A tyrosine on one strand of the target offers a binder two kinds of chemistry: an aromatic ring to pack against and a hydroxyl to hydrogen-bond with. The target is a bacterial type II toxin-antitoxin system toxin of the RelE/ParE family, and the binder is a 71-residue minibinder. Every structure and binding outcome discussed here is a computational prediction, not a measurement.

Target sequence: MIDTGQIYKGRKHAIHGLVVNGKCRIIDFIEGLEEPDKKKVIALLKRTADLGLPKNTEKFKSLKGSGLYEFKSYQVRILCFFDREKVIILTHGFIKKRDKTPKREITKAEKLMREYSVWRKKE

Starting binder: MNVKLELIFEERGEGDVFVFLAEFKGRSFFAEAYFKDGKVTARLSPAAKDLPEYEELKERIKEKGKEVRKQ

Structure prediction before any mutation:
């Protein structure tokens, strides 16, 4: 069962996390971060919700051709996609090991996005 | 067709991406125009998938993307 859970709601966007079988993977990931990284990620997501998508590719970029986008905060990466009006859905996060986003992470997020779309139609 | 498009993100480079918040017939959704290798494609968020005007909206997103890209 796939659903979403609201993490932040601001003036520009609502930030949601995917919930798979009752567990929100991105919340577990963020809570597991070291405090400095956690605080920076939280600030980035809150700012996005209130002020809109970052214009700086050091903070937000397209994974061109995929329909996926990536928040960046130091070594933390969070993949996301756009859904209904003003909703940004976070699929999962990972720690950067290389400059390019690993294909494994892109494939994982693409699968989650497809599964979400299927479940949303059934409801 | 009466669709309102607000540019909310752009990234230029090896392929140019423009993301819009679209408003059409009281419904809102995200839309992307992507320019690569001399071609343009459009992608609408899943919320727009069931609209009968889906293909026409994609063409409008491409047109708006071309306008923004010239700037």
């Amino acid at each position: 069962m796939i659903d979403t859970g609201q993490i932040y709601k601001g003036r520009k966007h609502a930030i949601h996390g995917l919930v798979v079988n009752g567990k929100c993977r991105i919340i577990d990931f963020i809570e597991g971060l070291e405090e400095p990284d956690k605080k920076k990620v939280i600030a980035l997501l809150k700012r996005t919700a209130d002020l809109g998508l970052p214009k700086n590719t050091e903070k937000f970029k397209s994974l061109k051709g995929s329909g996926l986008y990536e928040f960046k905060s130091y070594q933390v990466r969070i993949l996301c996609f756009f859904d209904r009006e003003k909703v940004i859905i976070l699929t999962h996060g990972f720690i950067k090991k290389r400059d390019k986003t690993p294909k494994r992470e892109i494939t994982k997020a693409e699968k989650l996005m497809r599964e979400y779309s299927v479940w949303r139609k059934k409801e | 067709m009466n669709v309102k498009l607000e540019l909310i993100f752009e990234e230029r480079g090896e392929g140019d991406v423009f993301v819009f918040l679209a408003e059409f017939k009281g419904r809102s959704f995200f839309a992307e125009a992507y320019f690569k290798d001399g071609k343009v494609t459009a992608r609408l968020s899943p919320a727009a998938k069931d609209l009968p005007e889906y293909e026409e909206l994609k063409e409008r997103i491409k047109e708006k993307g071309k306008e923004v890209r010239k700037q």

That tyrosine is the target's Tyr69, which meets the binder's Val19 and Glu32. Around it, the binder's strands lie against the target's Phe60, Phe82 and lysine-rich loops, while the start of its helix approaches the target's Arg84 and Lys121. Each step changes the parent sequence, the best design so far, and is compared with it.

## Step 1: Glu11→Ile/Val19→Ile

The Glu11→Ile/Val19→Ile variant is predicted to lose much of its affinity. In the parent sequence, the binder's Glu11, on strand 1, packs against the target's Thr57, Lys61 and Lys64, hydrogen-bonds to the Ser62 backbone and forms a salt bridge with Lys64. The binder's Val19, on strand 2, rests on the target's Tyr69 and Phe82.

Isoleucine cannot make glutamate's polar bonds, and it needs more room than valine. The variant has no reliable modelled placement, and either change could be responsible. Neither is kept.

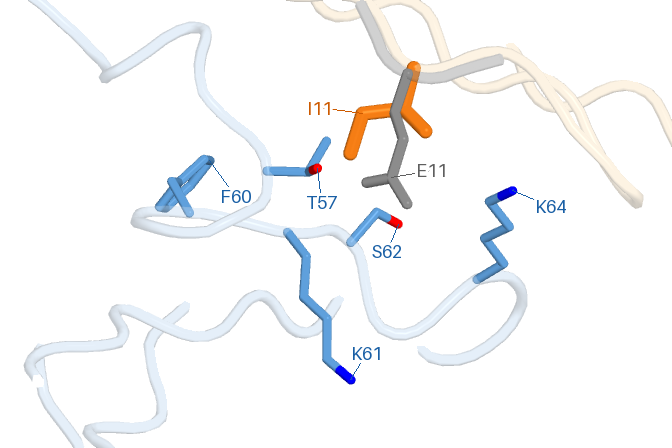
Glu11→Ile, with the old side chain in gray, the new one in orange, and target residues Thr57, Phe60, Lys61, Ser62 and Lys64 in blue. Dashes in these pictures mark polar contacts in a single prediction; the description keeps to bonds found in a majority of the models.

## Step 2: Val19→Pro

For Val19→Pro, the prediction is sharply reduced binding. Valine's packing on the target's Tyr69 and Phe82 gives way to a complex that cannot be modelled with confidence. Proline lacks a backbone NH and fits poorly within a sheet, so it probably distorts the strand that faces these rings. Val19 stays.

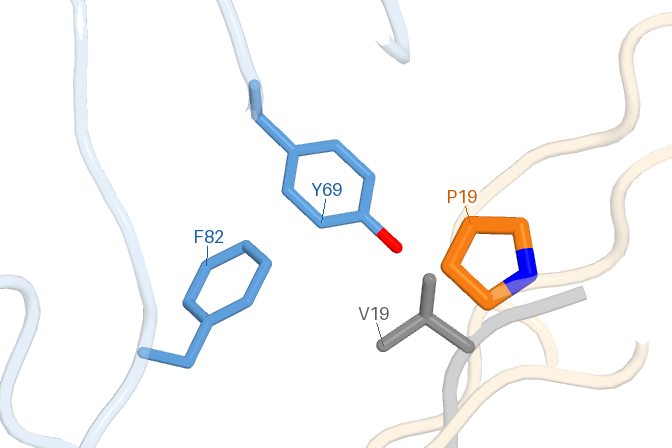
Val19→Pro beside the target's Tyr69 and Phe82.

## Step 3: Gly13→Pro

Against the parent sequence, Gly13→Pro is predicted to bind worse. The binder's Gly13, in the loop after strand 1, only grazes the target's Lys64, and proline makes no consistent contact. Nearby, the binder's Gly15 loses its backbone hydrogen bond to Lys64, while its Asp16 gains packing and a salt bridge with that lysine. A stiffer loop seems to meet Lys64 in a less favorable way, and the change is dropped.

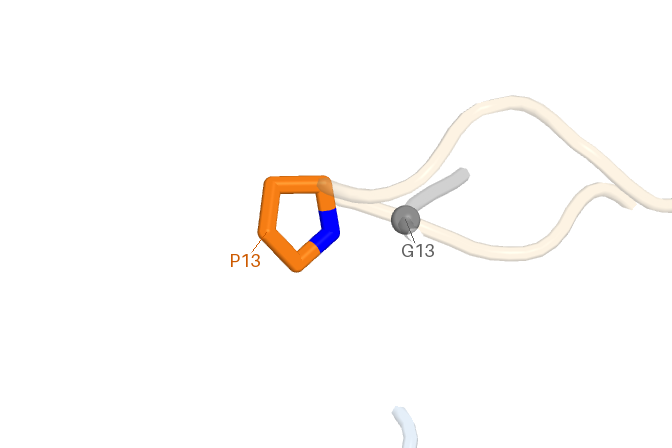
Gly13→Pro, with the old binder laid onto the new pose and no target residue near enough to draw.

## Step 4: Pro46→Val

In the calculations, Pro46→Val strengthens binding. At the start of the binder's helix, proline only brushes the target's Phe82, Asp83 and Ser117. Valine packs against Ser117 and Arg120 on a target helix. Its compact, branched side chain plausibly fills space that the proline ring cannot reach. This variant becomes the parent sequence.

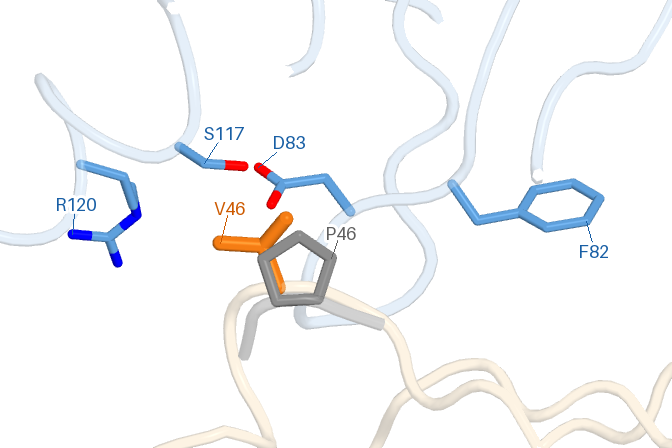
Pro46→Val with the target's Phe82, Asp83, Ser117 and Arg120.

## Step 5: Phe30→Ile

The predicted effect of Phe30→Ile is a decrease in binding. From strand 3, the binder's phenylalanine spans the target's His13, Phe82, Asp83, Lys86 and Val87. Isoleucine reaches only Phe82, and new packing between the binder's Ser28 and the target's Glu85 does not make up for it. Both side chains are hydrophobic, so the ring's breadth is probably what matters. Phe30 is retained.

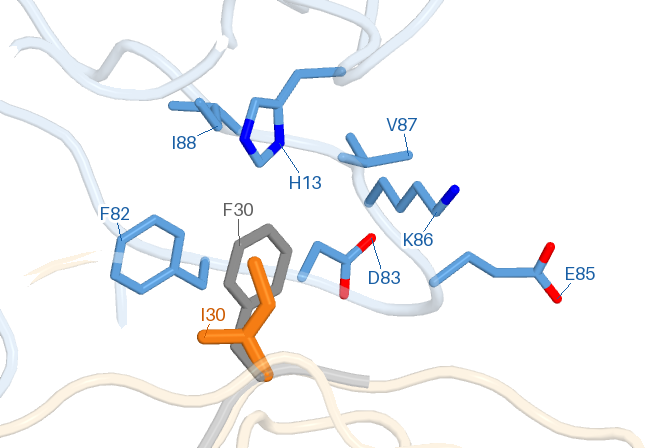
Phe30→Ile among the target's His13, Phe82, Asp83, Lys86 and Val87.

## Step 6: Gly15→Ala/Arg27→Gln/Val46→Pro

Within the binder, Gly15→Ala/Arg27→Gln/Val46→Pro lowers the predicted affinity. Ala15 keeps the loop's backbone hydrogen bond to the target's Lys64. On strand 3, Arg27 had only a marginal contact with the target's Glu85, and glutamine has no lasting one. Restoring Pro46 gives up the packing on the target's Ser117 and Arg120, and the binder's Phe30 slips off the target's Val87.

The loss agrees with step 4, although the other changes may contribute. The parent sequence stands.

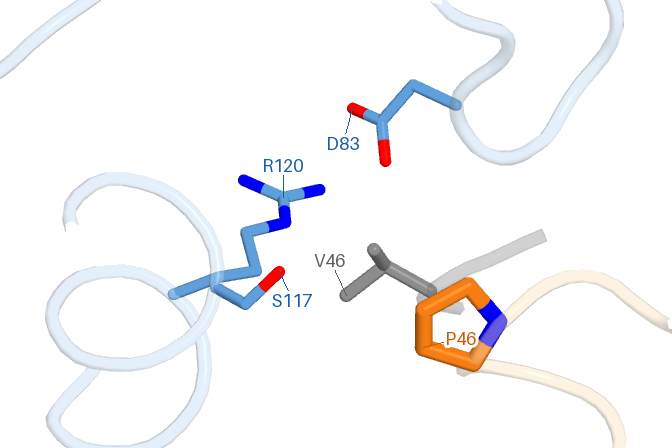
Val46→Pro near the target's Asp83, Ser117 and Arg120.

## Step 7: Ile8→Val/Glu11→Trp/Arg27→Glu

The Ile8→Val/Glu11→Trp/Arg27→Glu variant suffers a large loss of predicted affinity. It shortens the strand 1 side chain that packs on the target's Leu53, reverses a charge near the target's Glu85, and puts a bulky ring where glutamate bonded to the target's Ser62 and Lys64.

No dependable bound arrangement emerges. Losing Glu11 is a reasonable suspect, since step 1 also removes it, but neither step tests that alone. The set is discarded.

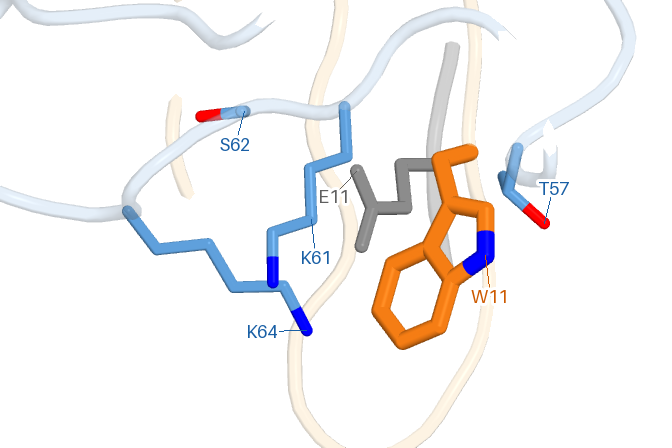
Glu11→Trp beside the target's Thr57, Lys61, Ser62 and Lys64.

## Step 8: Phe9→Asn

For Phe9→Asn, the computed result is much weaker binding. The binder's Phe9, on strand 1, packs against the target's Phe60 and Lys61, whereas with asparagine the binder's position becomes uncertain. A small amide probably cannot replace a flat ring against Phe60. The change is not kept.

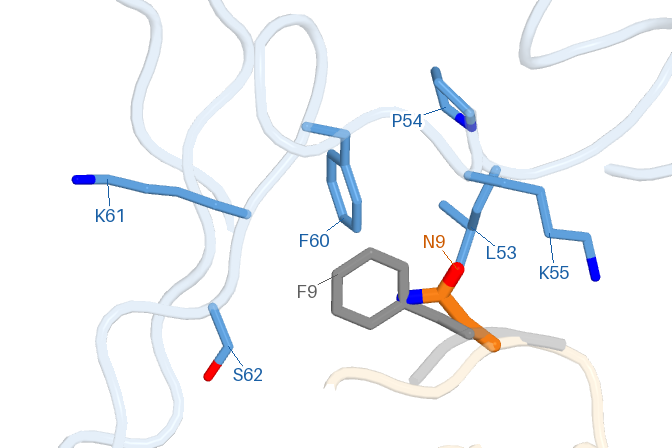
Phe9→Asn with target residues including Leu53, Pro54, Phe60 and Lys61.

## Step 9: Glu32→Ile

Compared with the parent sequence, Glu32→Ile is predicted to bind far worse. The binder's Glu32, on strand 3, hydrogen-bonds to the target's Tyr69, and the isoleucine variant yields no trustworthy complex. A hydrocarbon side chain would leave the tyrosine hydroxyl without its partner, which may explain why a seemingly modest contact matters so much. Glu32 stays.

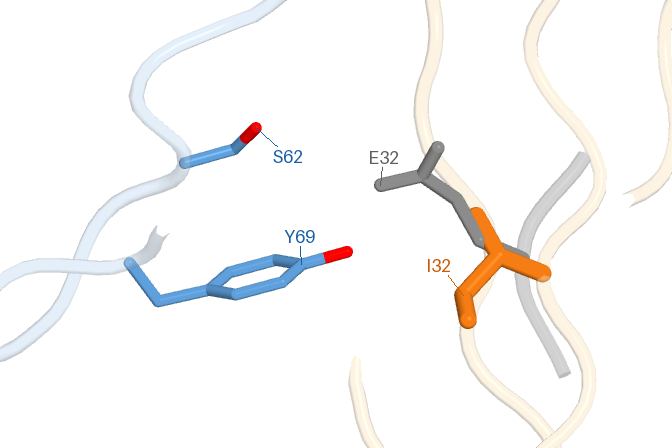
Glu32→Ile next to the target's Ser62 and Tyr69.

## Step 10: Ile8→Met/Phe9→Trp/Val46→Gln

In the modelling, Ile8→Met/Phe9→Trp/Val46→Gln greatly weakens binding. The binder's Met8 leaves the target's Leu53 and only skims His13 and Lys55. Trp9 keeps the packing on the target's Phe60 and Lys61, extends to Leu53, Ser62 and Tyr69, and hydrogen-bonds to the Pro54 backbone. Gln46 packs on and hydrogen-bonds to the target's Ser117 but loses Arg120, while the binder's Phe30 loses the target's Val87.

A richer set of contacts at one position does not guarantee a better design. The larger side chains may unsettle the overall fit, but none can be singled out, and all are dropped.

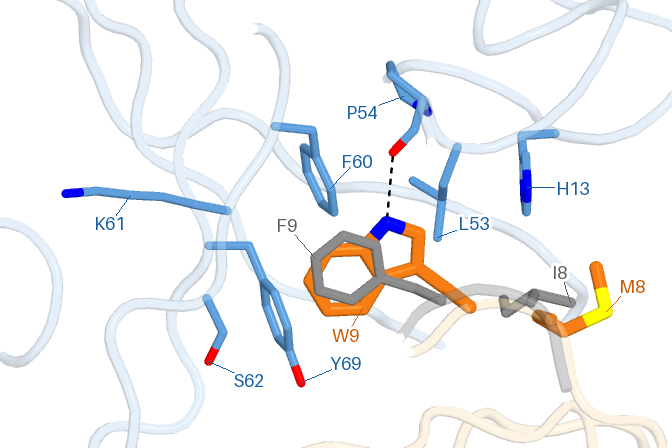
Phe9→Trp/Ile8→Met with target residues including His13, Leu53, Pro54, Phe60 and Tyr69.

## Step 11: Val19→Ile

The predicted effect of Val19→Ile alone is a steep decrease in binding. Like valine, isoleucine packs on the target's Tyr69 and Phe82, but the binder's Phe30 loses the target's Asp83 and Val87. The extra carbon may wedge the surfaces apart. This change could therefore account for step 1 without any contribution from Glu11→Ile. Valine is retained.

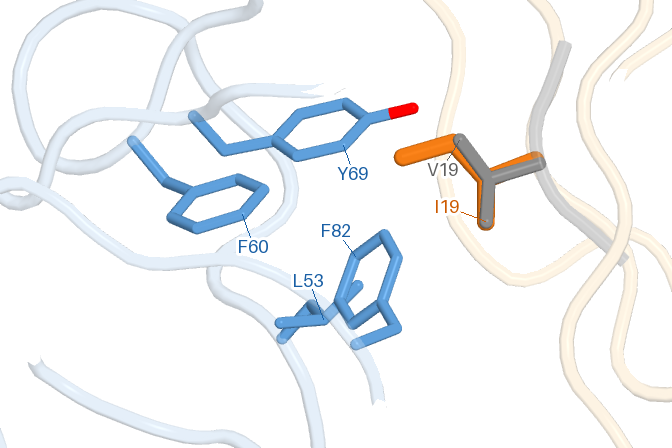
Val19→Ile with the target's Leu53, Phe60, Tyr69 and Phe82.

## Step 12: Ala47→Tyr

In the binder's helix, Ala47→Tyr reduces the expected affinity. Tyrosine packs on the target's Arg84 just as alanine does, and the binder's Ser45 loses its contact with the target's Asp83. The added bulk gains no new partner and may hold the helix away from the target. The parent sequence is unchanged.

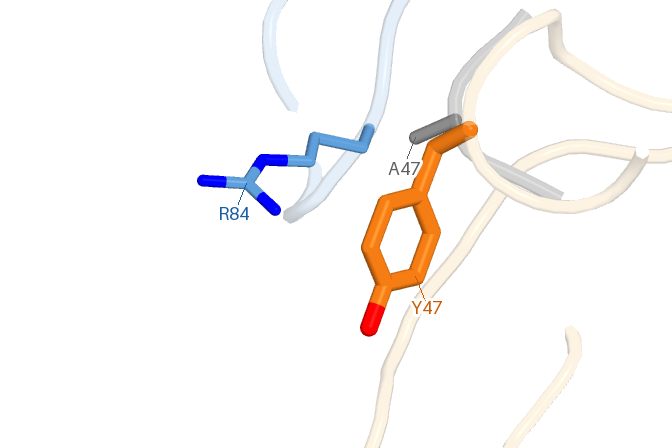
Ala47→Tyr beside the target's Arg84.

## Step 13: Phe9→His/Ala47→Gly

The Phe9→His/Ala47→Gly variant makes a large gain in predicted affinity. The binder's His9 gives up the target's Lys61 but keeps a ring against Phe60 and adds a hydrogen bond to the Pro54 backbone. Gly47 trades side-chain packing on the target's Arg84 for backbone hydrogen bonds to Asp83 and Arg84.

Elsewhere, the binder's Glu11 gains packing on the target's Ser62 and loses its Lys64 salt bridge, so that bridge appears dispensable. The binder's Phe30 exchanges the target's Asp83 for Ile88, and its Arg27 comes close to the like-charged target Arg84.

Histidine combines a ring with a polar nitrogen at less bulk than tryptophan, and glycine probably allows a closer backbone approach. Their contributions cannot be separated, and both enter the parent sequence.

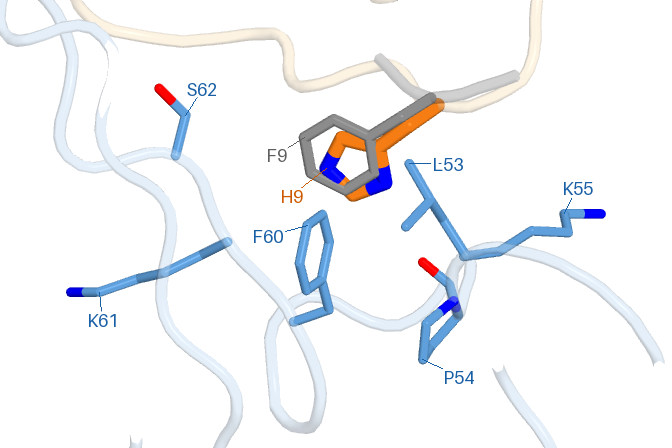
Phe9→His with target residues including Leu53, Pro54, Phe60 and Lys61.

## Step 14: Gly15→Ala

For Gly15→Ala alone, the prediction is reduced binding. The binder's backbone hydrogen bond to the target's Lys64 survives, so the contacts do not explain the loss. The loop may need a backbone shape that glycine adopts more easily. Gly15 stays.

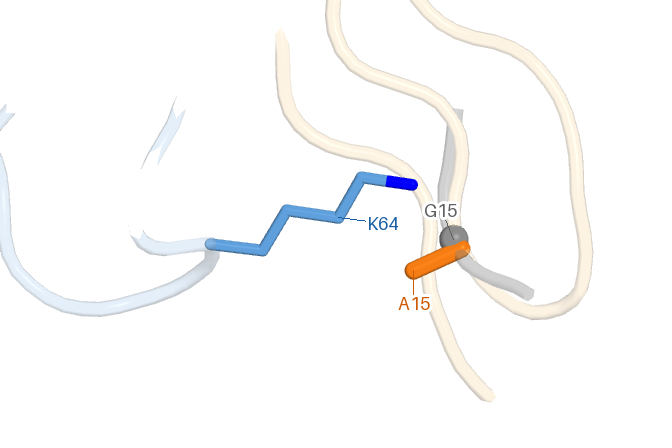
Gly15→Ala near the target's Lys64.

## Step 15: Leu21→Ile/Tyr34→Glu

Relative to the parent sequence, Leu21→Ile/Tyr34→Glu is predicted to bind much worse. On strand 2, Ile21 still packs on the target's Lys86. On strand 3, Glu34 keeps tyrosine's packing on the target's Lys64 but replaces packing on Gly65 with a hydrogen bond to its backbone. The binder's Glu11 regains its salt bridge to Lys64, while its Arg43 loses the target's Gly67.

The ring may cover this glycine-rich loop better than a charged side chain does, though the altered branching at position 21 could also be costly. Neither change is kept.

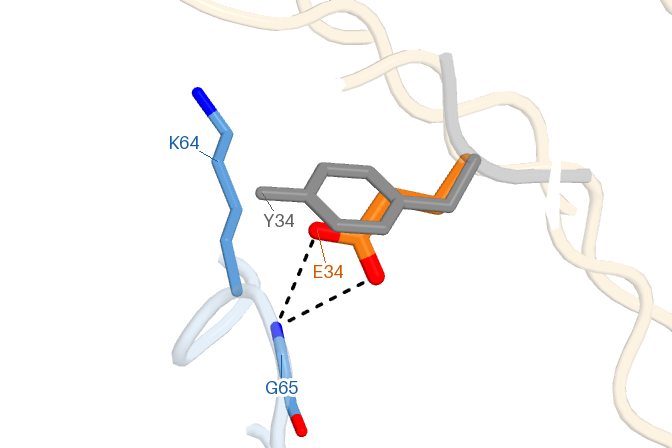
Tyr34→Glu with the target's Lys64 and Gly65.

## Step 16: Ile8→Val/Arg27→Glu/Ser45→Ala

In the calculations, Ile8→Val/Arg27→Glu/Ser45→Ala strengthens binding. The binder's Val8 retreats to glancing contacts with the target's Leu53 and Lys55. Glu27 turns a like-charge encounter with the target's Arg84 into a salt bridge, although it now lies near the negative Glu85. In the loop before the binder's helix, Ala45 keeps serine's packing on the target's Phe82 and Asp83.

The binder's Ser28 gains a backbone-to-backbone hydrogen bond with the target's Lys86, and its Leu51 gains packing on Arg84. The binder's Phe30 exchanges the target's Val87 for Leu53, and its Val46 leaves Arg120.

The charge reversal is an appealing explanation, but it is not isolated. Val8 and Glu27 also appear in step 7, which adds to the suspicion on Trp11 there, although the parent sequence differs. All three changes are carried forward.

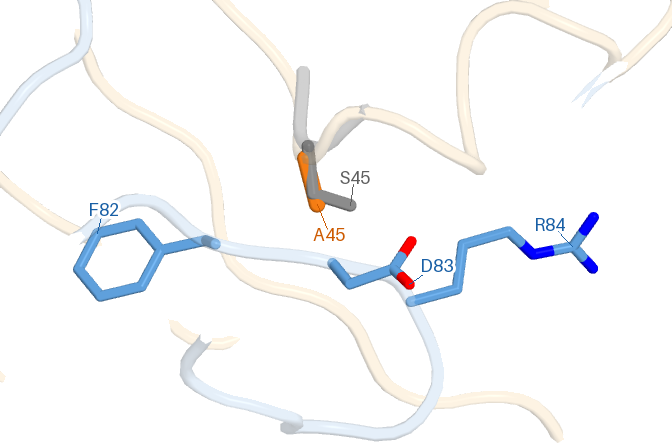
Ser45→Ala beside the target's Phe82, Asp83 and Arg84.

## What the target favors

The best design carries Ile8→Val/Phe9→His/Arg27→Glu/Ser45→Ala/Pro46→Val/Ala47→Gly. It is predicted to bind far better than the starting binder, with a confidently modelled interface.

Final binder: MNVKLELVHEERGEGDVFVFLAEFKGESFFAEAYFKDGKVTARLAVGAKDLPEYEELKERIKEKGKEVRKQ

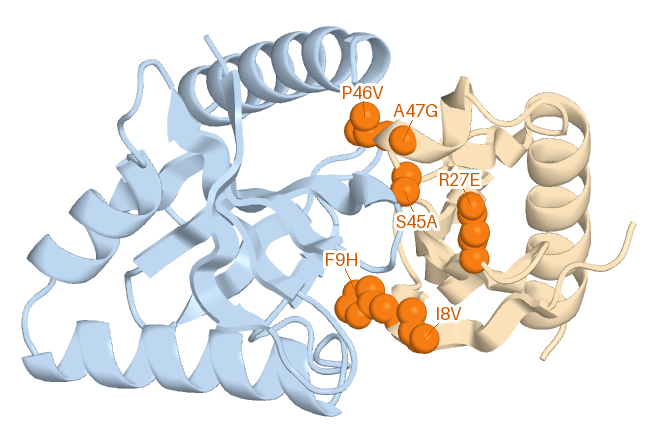
The whole final complex, with the target in pale blue, the binder in pale orange and side chains that differ from the start as orange spheres.

At the center, the predictions favor the binder's Val19 against the target's Tyr69 and Phe82, Glu32 as a hydrogen-bond partner for Tyr69, and a broad ring at position 30 against His13, Leu53, Phe82, Lys86 and Ile88. Isoleucine is disfavored at each of these positions, as is proline at 19.

Toward the target's Phe60 and Pro54, they favor a compact ring that can hydrogen-bond, the binder's His9, while asparagine fares badly. Around the target's Lys64, they favor glycine at binder positions 13 and 15. Keeping the binder's Glu11, Leu21 and Tyr34 is prudent, though each was changed only in combination.

At the binder's helix, they favor small residues. Val46 packs against the target's Phe81, Met113, Tyr116 and Ser117 and pairs its backbone with Phe82, while Gly47 hydrogen-bonds through its backbone to Asp83. Proline at 46 and tyrosine at 47 are best avoided. An acidic residue at 27, facing the target's Arg84, is favored along with Val8 and Ala45. Overall, the predictions favor a close fit with well-placed polar partners over added bulk.